# Designing a nanobody against a RelE/ParE family toxin

The target was a bacterial toxin of the RelE/ParE family, from a type II toxin-antitoxin system, and the binder was a nanobody (VHH). All structures and binding effects here were computed, and would need confirming by experiment.

Target sequence: MQRTARRKMIHIDSAKNLEDLKTPPGNRLHQLTDDRAGQHSISINMKYRICFHWNNGSVENVEIVDYH

Starting nanobody: EVQLVESGGGLVQAGGSLRLSCAASGFTVDILGSYWYRQAPGKEREWVAAIWFNGRTYYADSVKGRFTISRDNSKNTVYLQMNSLKPEDTAVYYCNVFAAVSEDDLEIYWGQGTQVTVSS

The predicted pose of the binder on its target:
């Protein structure tokens, strides 16, 4: 889990396109609604995800959020 | 077990500066990311800044150019330097840490908060 979390965090920081984050499929990249409209989400594990805004080719406003 | 203690809050006049500290104590943990949040009276808690294990920093638009997050790994301490403070920065500031507590376990830890009051 630690190595996977580090890899995903590095991937988010280095991504050139939002589409780059669709791979691997386990990321489950998708847009959020309601309170977090305008944000995207990538799964870390069953408990945590990374929420962020995508602006001008880069990630902003990053948070680690509990699913439940 | 990791515990987080914020300090450095207080009363300051607008235009002034404060430096907040968040000290982590407990067993050895690998900190993956450290965060500052704040909550003003009657408002929802909002994210302010982040520093990740690789040194990358992120800031909310409302604080860019005025606040700087930094880390001293030798002390397991994260700082928030707040400059050009405004009355709207008045809030309780919380630190938050995303850490690996074992090879298979990840956890988020919260501090109890420190009050920052900016008078006009």
């Amino acid at each position: 889990m630690q190595r996977t979390a580090r890899r995903k965090m590095i991937h988010i920081d280095s991504a050139k396109n939002l589409e780059d984050l669709k791979t691997p499929p386990g990321n489950r990249l998708h847009q959020l609604t309601d309170d977090r409209a305008g944000q995207h989400s990538i799964s870390i594990n069953m408990k945590y995800r990374i929420c962020f805004h995508w602006n001008n080719g880069s990630v902003e406003n990053v948070e680690i959020v509990d699913y439940h | 077990e990791v515990q987080l203690v914020e300090s450095g809050g207080g009363l300051v006049q607008a235009g002034g500066s404060l430096r907040l500290s968040c000290a982590a104590s407990g067993f050895t943990v690998d900190i993956l990311g450290s965060y500052w949040y704040r909550q003003a009276p009657g408002k929802e808690r909002e994210w302010v800044a982040a520093i990740w294990f690789n040194g990358r920093t992120y800031y909310a638009d409302s604080v860019k150019g005025r606040f700087t997050i930094s880390r001293d790994n030798s002390k397991n301490t994260v700082y928030l330097q707040m400059n050009s403070l405004k009355p709207e920065d008045t809030a309780v500031y919380y630190c938050n840490v995303f850490a690996a507590v074992s090879e298979d376990d990840l956890e988020i830890y919260w501090g109890q908060g420190t009050q920052v009051t900016v008078s006009s």

Residues are numbered sequentially along each chain, not by an antibody scheme.

In the starting design, the binder's CDR1 and CDR2 lay against a target helix. Leu32, Trp52 and Phe53 all packed on the target's Met9, while Asn54, Arg56 and Tyr58 gathered around its Asp13. Framework residues Tyr37 and Trp47 met the target segment from Asn61 to Glu63. CDR3 reached the target's N-terminus and placed Phe98 and Ile108 against its Tyr48 and Ile64.

Each mutant was made from the best design so far, called the baseline, and compared with it.

## 1. E103Q

In the presence of E103Q, predicted binding appeared unaffected. This CDR3 residue hydrogen-bonded to the target's Met1 and Gln2 from backbone to backbone, and glutamine kept those bonds, which may explain why removing the charge mattered little. The starting design remained the baseline.

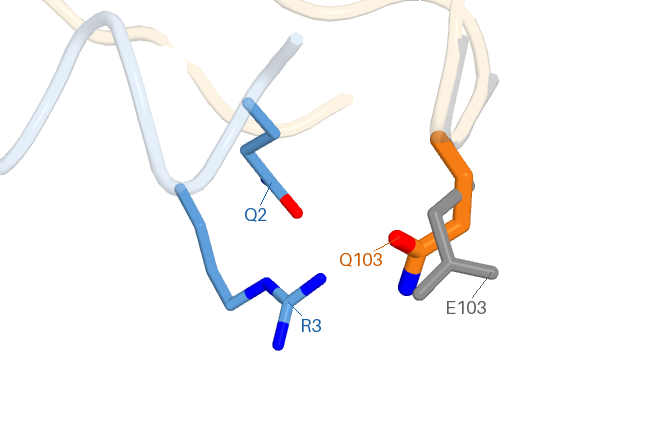
E103Q near the target's Gln2 and Arg3, with the old side chain in gray, the new one in orange and target residues in blue. Only one of the repeated predictions is pictured each time, with dashes for its possible hydrogen bonds; the discussion ignores those that don't recur across predictions.

## 2. Y35F

With Y35F in place, modelled binding was about the same as for the baseline. Without its hydroxyl, this CDR1 ring still packed on the target's Ile64 and also touched Glu63, although the binder's Asn54 lost its hydrogen bond to target Asp13. The hydroxyl seemed dispensable, but the edit was not kept.

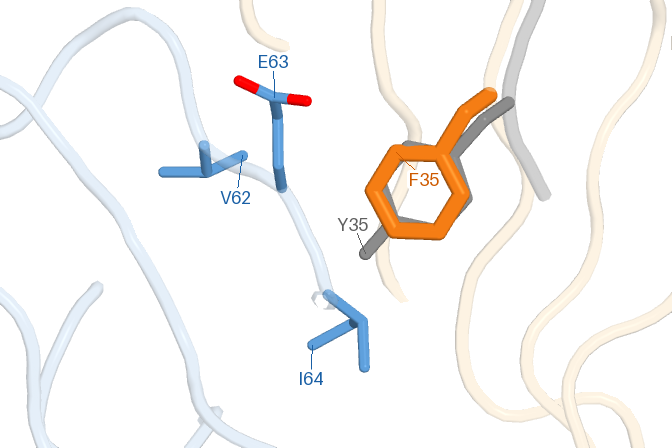
Y35F beside the target's Val62, Glu63 and Ile64.

## 3. A100E/I108L

The A100E/I108L mutant was predicted to bind more strongly than the baseline. In CDR3, Ala100 had packed on the target's Gln2, whereas Glu100 found no steady partner. Leu108 reproduced isoleucine's packing on target Tyr48 and Ile64 and its backbone hydrogen bond to Tyr48. The binder's Leu106 gained target Ala5, while some N-terminal contacts were lost.

These contacts did not clearly explain the gain, and neither edit could be credited alone. Both entered the baseline.

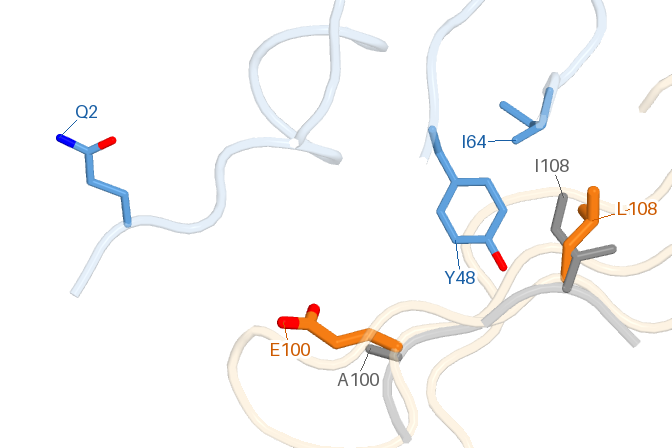
I108L and A100E with the target's Gln2, Tyr48 and Ile64.

## 4. W52L/L108V

In the presence of W52L/L108V, predicted binding was greatly diminished. Trp52 in CDR2 had covered the target's Met9, Ile12 and Val62, and leucine no longer reached Ile12. Val108 still touched target Tyr48 but lost the backbone hydrogen bond and the packing on Ile64. Both smaller side chains probably left hydrophobic surface poorly covered, though their shares could not be separated. The pair was discarded.

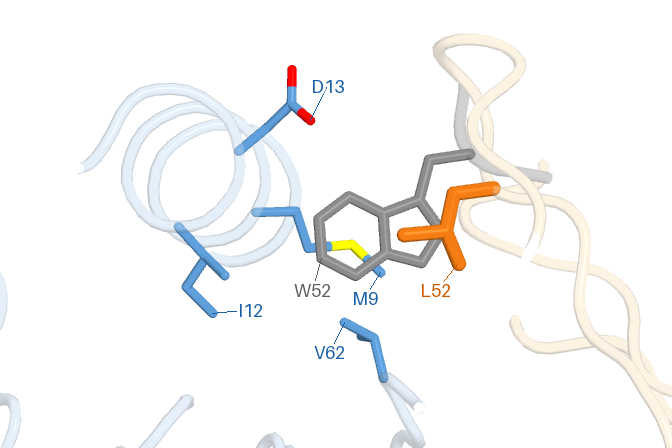
W52L facing the target's Met9, Ile12, Asp13 and Val62.

## 5. R56K/E107D

With R56K/E107D in place, computed binding was weaker than for the baseline. Both salt bridges survived: Lys56 in CDR2 paired with target Asp13, and Asp107 in CDR3 paired with target Lys47, adding a hydrogen bond to Tyr48. However, the binder's Asn54 lost its bond to Asp13, and Leu106 came off target Ala5 and Tyr48. Swaps that preserve charge can apparently still unsettle neighbours. Neither was kept.

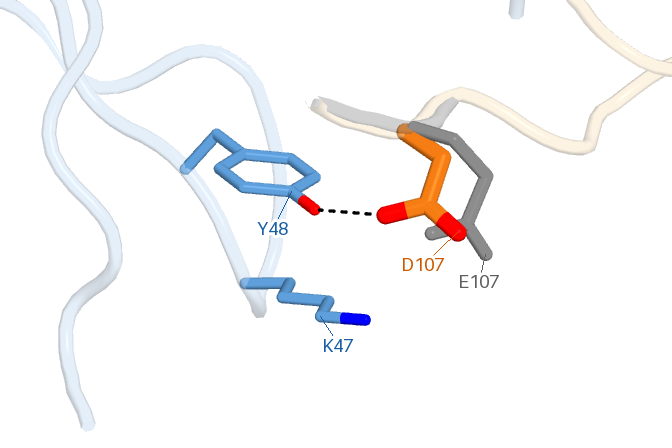
E107D next to the target's Lys47 and Tyr48.

## 6. Y58R

The Y58R mutant was essentially no different from the baseline in predicted binding. Tyr58 in CDR2 had packed on the target's Val59 and Val62. Arginine retained both, adding a salt bridge to target Asp13 and a hydrogen bond to the Val59 backbone. The extra polar contacts brought no clear benefit here, and the baseline stood.

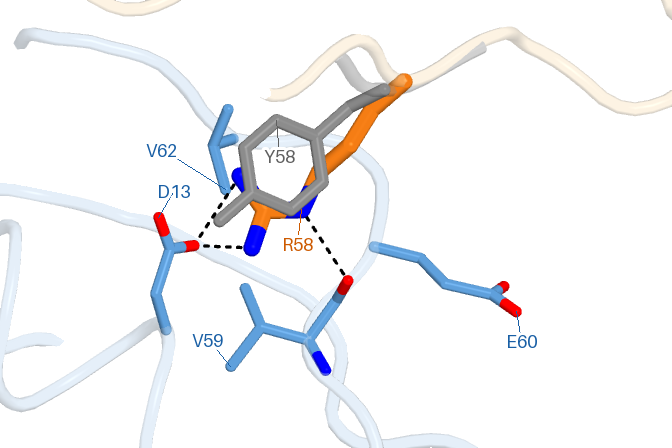
Y58R among the target's Asp13, Val59, Glu60 and Val62.

## 7. L106G

In the presence of L106G, modelled binding appeared diminished. Leu106 in CDR3 had rested on the target's Ala5 and Tyr48, while glycine only grazed Asn45 and Tyr48. New polar contacts, including a salt bridge from the binder's Glu100 to target Arg6, apparently could not offset the lost packing or glycine's added flexibility. Leucine stayed.

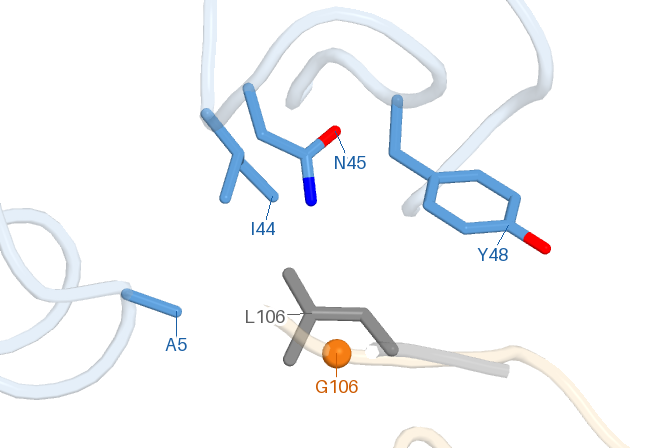
L106G near the target's Ala5, Ile44, Asn45 and Tyr48.

## 8. N54T

With N54T in place, predicted binding was stronger than for the baseline. Like asparagine, threonine at this CDR2 position hydrogen-bonded to target Asp13, but it also packed against that residue. Its compact, branched side chain may have seated the binder more snugly on the helix.

Elsewhere, the binder's Arg56 bonded to the Asp13 backbone, Phe98 reached target Met9 and Glu100 paired with target Arg6, although Lys64 lost its salt bridge to target Glu60. N54T joined the baseline.

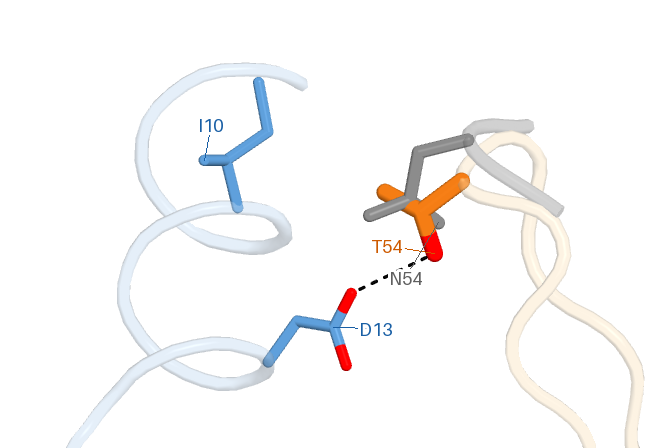
N54T beside the target's Ile10 and Asp13.

## 9. Y59I/F98L

The Y59I/F98L mutant was expected to bind more weakly than the baseline. Tyr59 in CDR2 had only brushed target Asn61, and isoleucine made no steady contact. Phe98 in CDR3 had spanned the target's Met9, Ile44, Tyr48 and Ile64, of which leucine retained only Ile64. That lost coverage was the likelier cause, though the edits were not separated. Both were dropped.

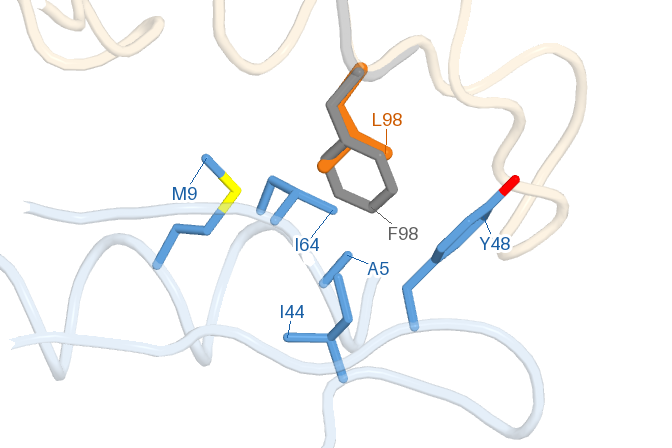
F98L amid the target's Ala5, Met9, Ile44, Tyr48 and Ile64.

## 10. Y58N/F98Q

In the presence of Y58N/F98Q, predicted binding fell sharply, and the binder could not be placed reliably on the target. Small or flexible amides had replaced two aromatic rings, one covering target Val59 and Val62 and the other the hydrophobic cluster around Ile44. Either swap could plausibly have done the damage, and neither was retained.

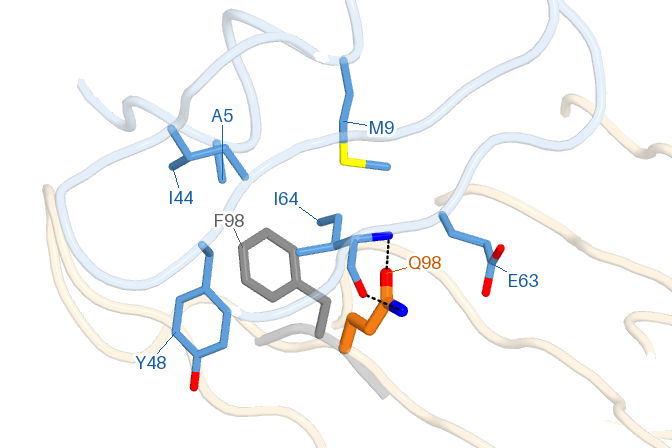
F98Q with the target's Met9, Ile44, Tyr48, Ile64 and nearby residues.

## 11. E103Q

With E103Q in place on the updated baseline, computed binding was about the same. Glu103 now made only glancing contact with target Arg3, and glutamine was similarly loose against Gln2. Charge again seemed unimportant at this position, and the baseline was unchanged.

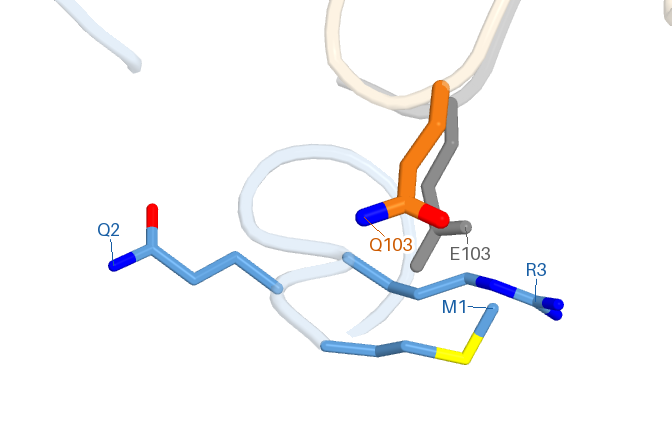
E103Q near the target's Met1, Gln2 and Arg3.

## 12. L32M

The L32M mutant was a weaker predicted binder than the baseline. Methionine in CDR1 kept leucine's packing on target Arg6 and Met9 and added Ala5, while the binder's Asp104 lost a hydrogen bond to the backbone of target Thr4. The contacts offered no firm explanation, though the more flexible side chain may have fitted less well. Leucine was retained.

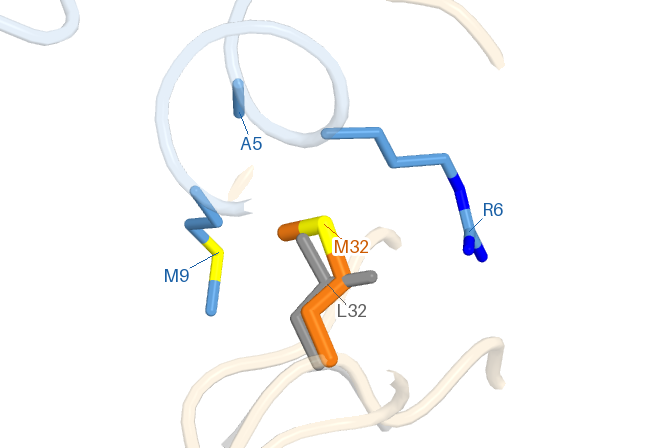
L32M against the target's Ala5, Arg6 and Met9.

## 13. L108Y

In the presence of L108Y, modelled binding was strongly diminished. Tyrosine still packed on target Tyr48 and Ile64, but traded the backbone hydrogen bond with Tyr48 for a bond to the Ile64 backbone. The binder's Tyr35 came off target Val62 and Ile64, and Trp47 lost its bond to the Val62 backbone. The bulky ring probably pushed this part of the interface apart, and the edit was discarded.

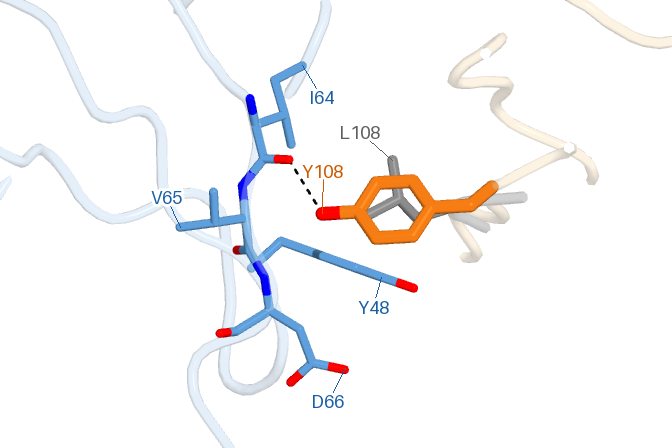
L108Y beside the target's Tyr48, Ile64, Val65 and Asp66.

## 14. Y58R

With Y58R in place on the baseline containing Thr54, predicted binding was stronger. As before, arginine kept tyrosine's packing on target Val59 and Val62, formed a salt bridge with Asp13 and bonded to the Val59 backbone. This time it also packed on Glu60, and the binder's Arg56 gave up its polar contacts with Asp13.

Only N54T distinguished this background from that of mutant 6, suggesting that the residues around target Asp13 acted as a group. Y58R was carried forward.

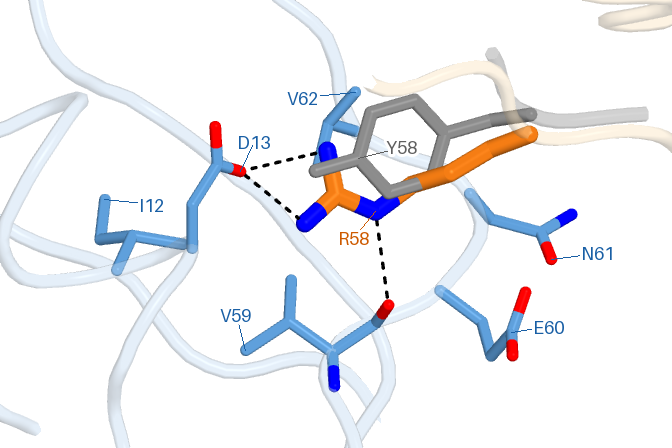
Y58R with the target's Ile12, Asp13 and Val59 to Val62.

## 15. F98K

The F98K mutant was predicted to bind far more weakly than the baseline, and no dependable bound arrangement emerged. Lysine presumably both removed the ring's packing on target Met9, Ile44, Tyr48 and Ile64 and brought a charge into a site where shedding water would be costly. Phenylalanine stayed.

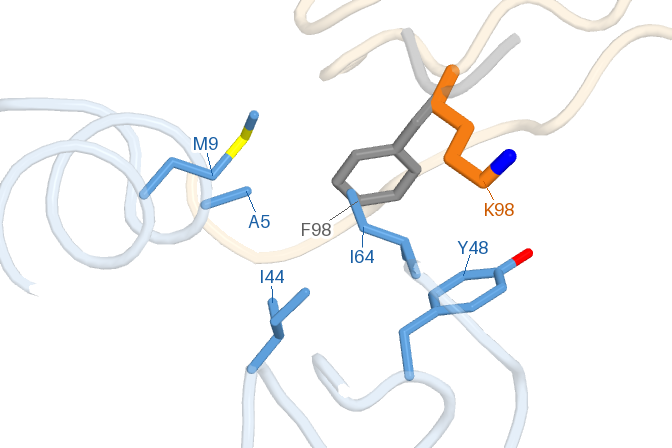
F98K amid the target's Ala5, Met9, Ile44, Tyr48 and Ile64.

## 16. F53M

In the presence of F53M, computed binding appeared diminished. Methionine in CDR2 touched the same target residues as phenylalanine: Arg6, Met9 and Ile10. However, the binder's Glu100 lost its salt bridge to Arg6, and Glu103 and Arg58 also lost contacts. A flat, rigid ring may have supported this face of the helix better. The edit was dropped.

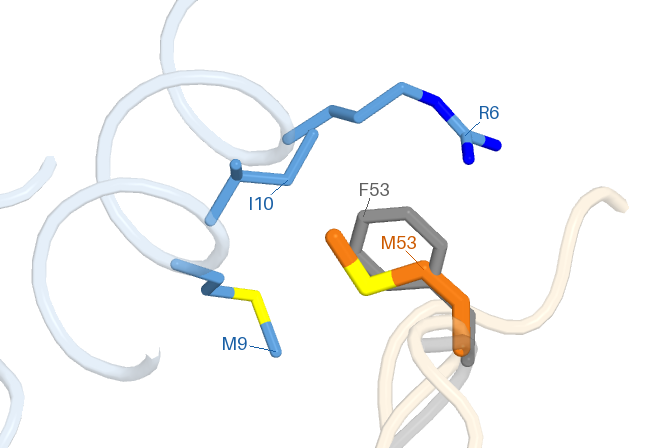
F53M against the target's Arg6, Met9 and Ile10.

## 17. F98E

With F98E in place, predicted binding was far weaker than for the baseline, with no trustworthy placement of the binder. Since glutamate and lysine both fared badly, the target's hydrophobic cluster probably disfavoured either charge in place of the ring. The baseline stood.

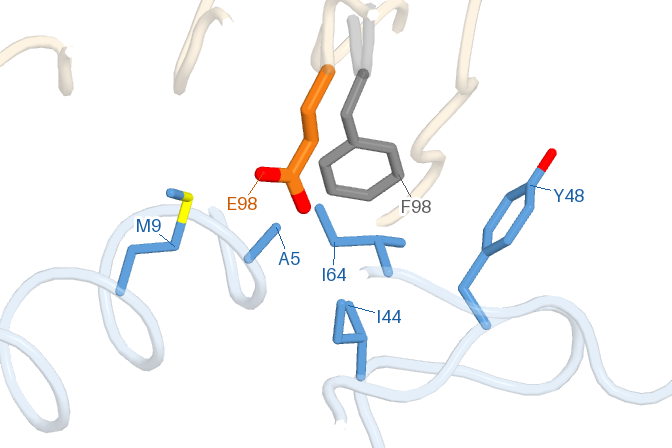
F98E amid the target's Ala5, Met9, Ile44, Tyr48 and Ile64.

## 18. W52Y/F53A

The W52Y/F53A mutant was a much weaker predicted binder than the baseline. Trp52 had reached the target's Met9, Ile12, Asp13, Ile50 and Val62, but tyrosine kept only Asp13 and Val62. Ala53 scarcely met target Arg6 and left Met9 and Ile10. Framework contacts with target Val62 and Glu63 also shifted. Shrinking both side chains probably stripped too much packing from the helix, and the pair was discarded.

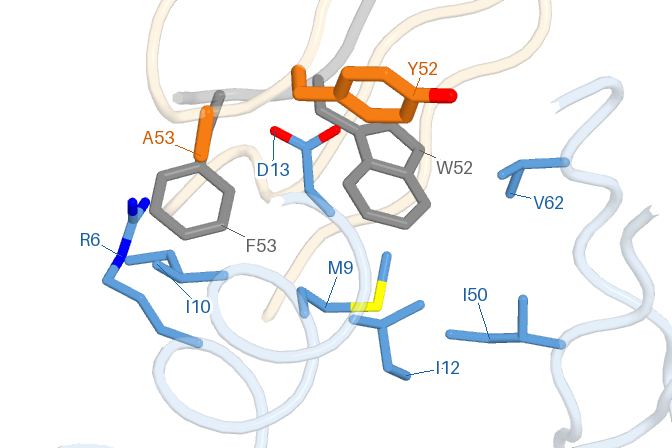
W52Y and F53A with the target's Arg6, Met9, Ile10, Ile12, Asp13, Ile50 and Val62.

## The resulting design

The best design was mutant 14, carrying N54T/Y58R/A100E/I108L. It was predicted to bind far better than the start, with a confidently modelled interface.

Final nanobody: EVQLVESGGGLVQAGGSLRLSCAASGFTVDILGSYWYRQAPGKEREWVAAIWFTGRTRYADSVKGRFTISRDNSKNTVYLQMNSLKPEDTAVYYCNVFAEVSEDDLELYWGQGTQVTVSS

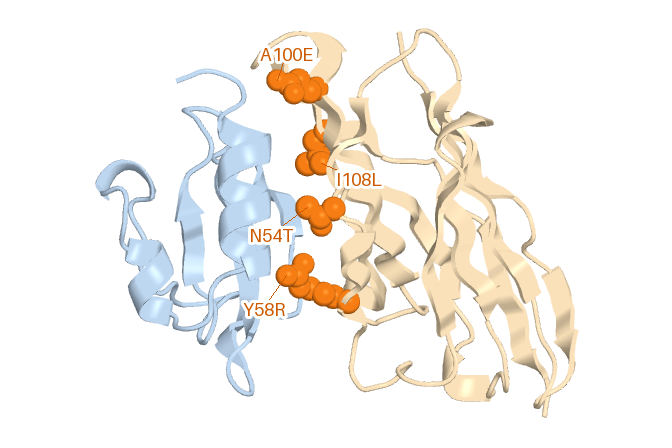
The whole final complex, with the target in pale blue, the binder in pale orange and side chains that differ from the start as orange spheres.

## What the target wanted

The predictions favoured broad hydrophobic coverage of the target's Met9 and the surface around Ile44, Tyr48, Val62 and Ile64. The binder supplied it through aromatic rings at Trp52, Phe53 and Phe98, supported by leucines at 32, 106 and 108. Position 108 suited a medium aliphatic side chain that preserved the backbone hydrogen bond to target Tyr48.

Around this core, the predictions favoured Thr54 together with Arg58 at target Asp13. Binder acids at 30 and 100 faced target Arg6, and Glu107 faced Lys47, although their individual worth was not isolated. Framework residues Tyr37 and Trp47 held the target's Val62 and Glu63, while the charge at binder position 103 and the hydroxyl at 35 seemed to matter little.

The edits to avoid, by these predictions, were a charge at 98, a bulky ring at 108, glycine at 106, methionine at 32 or 53, and combinations that shrank the core side chains.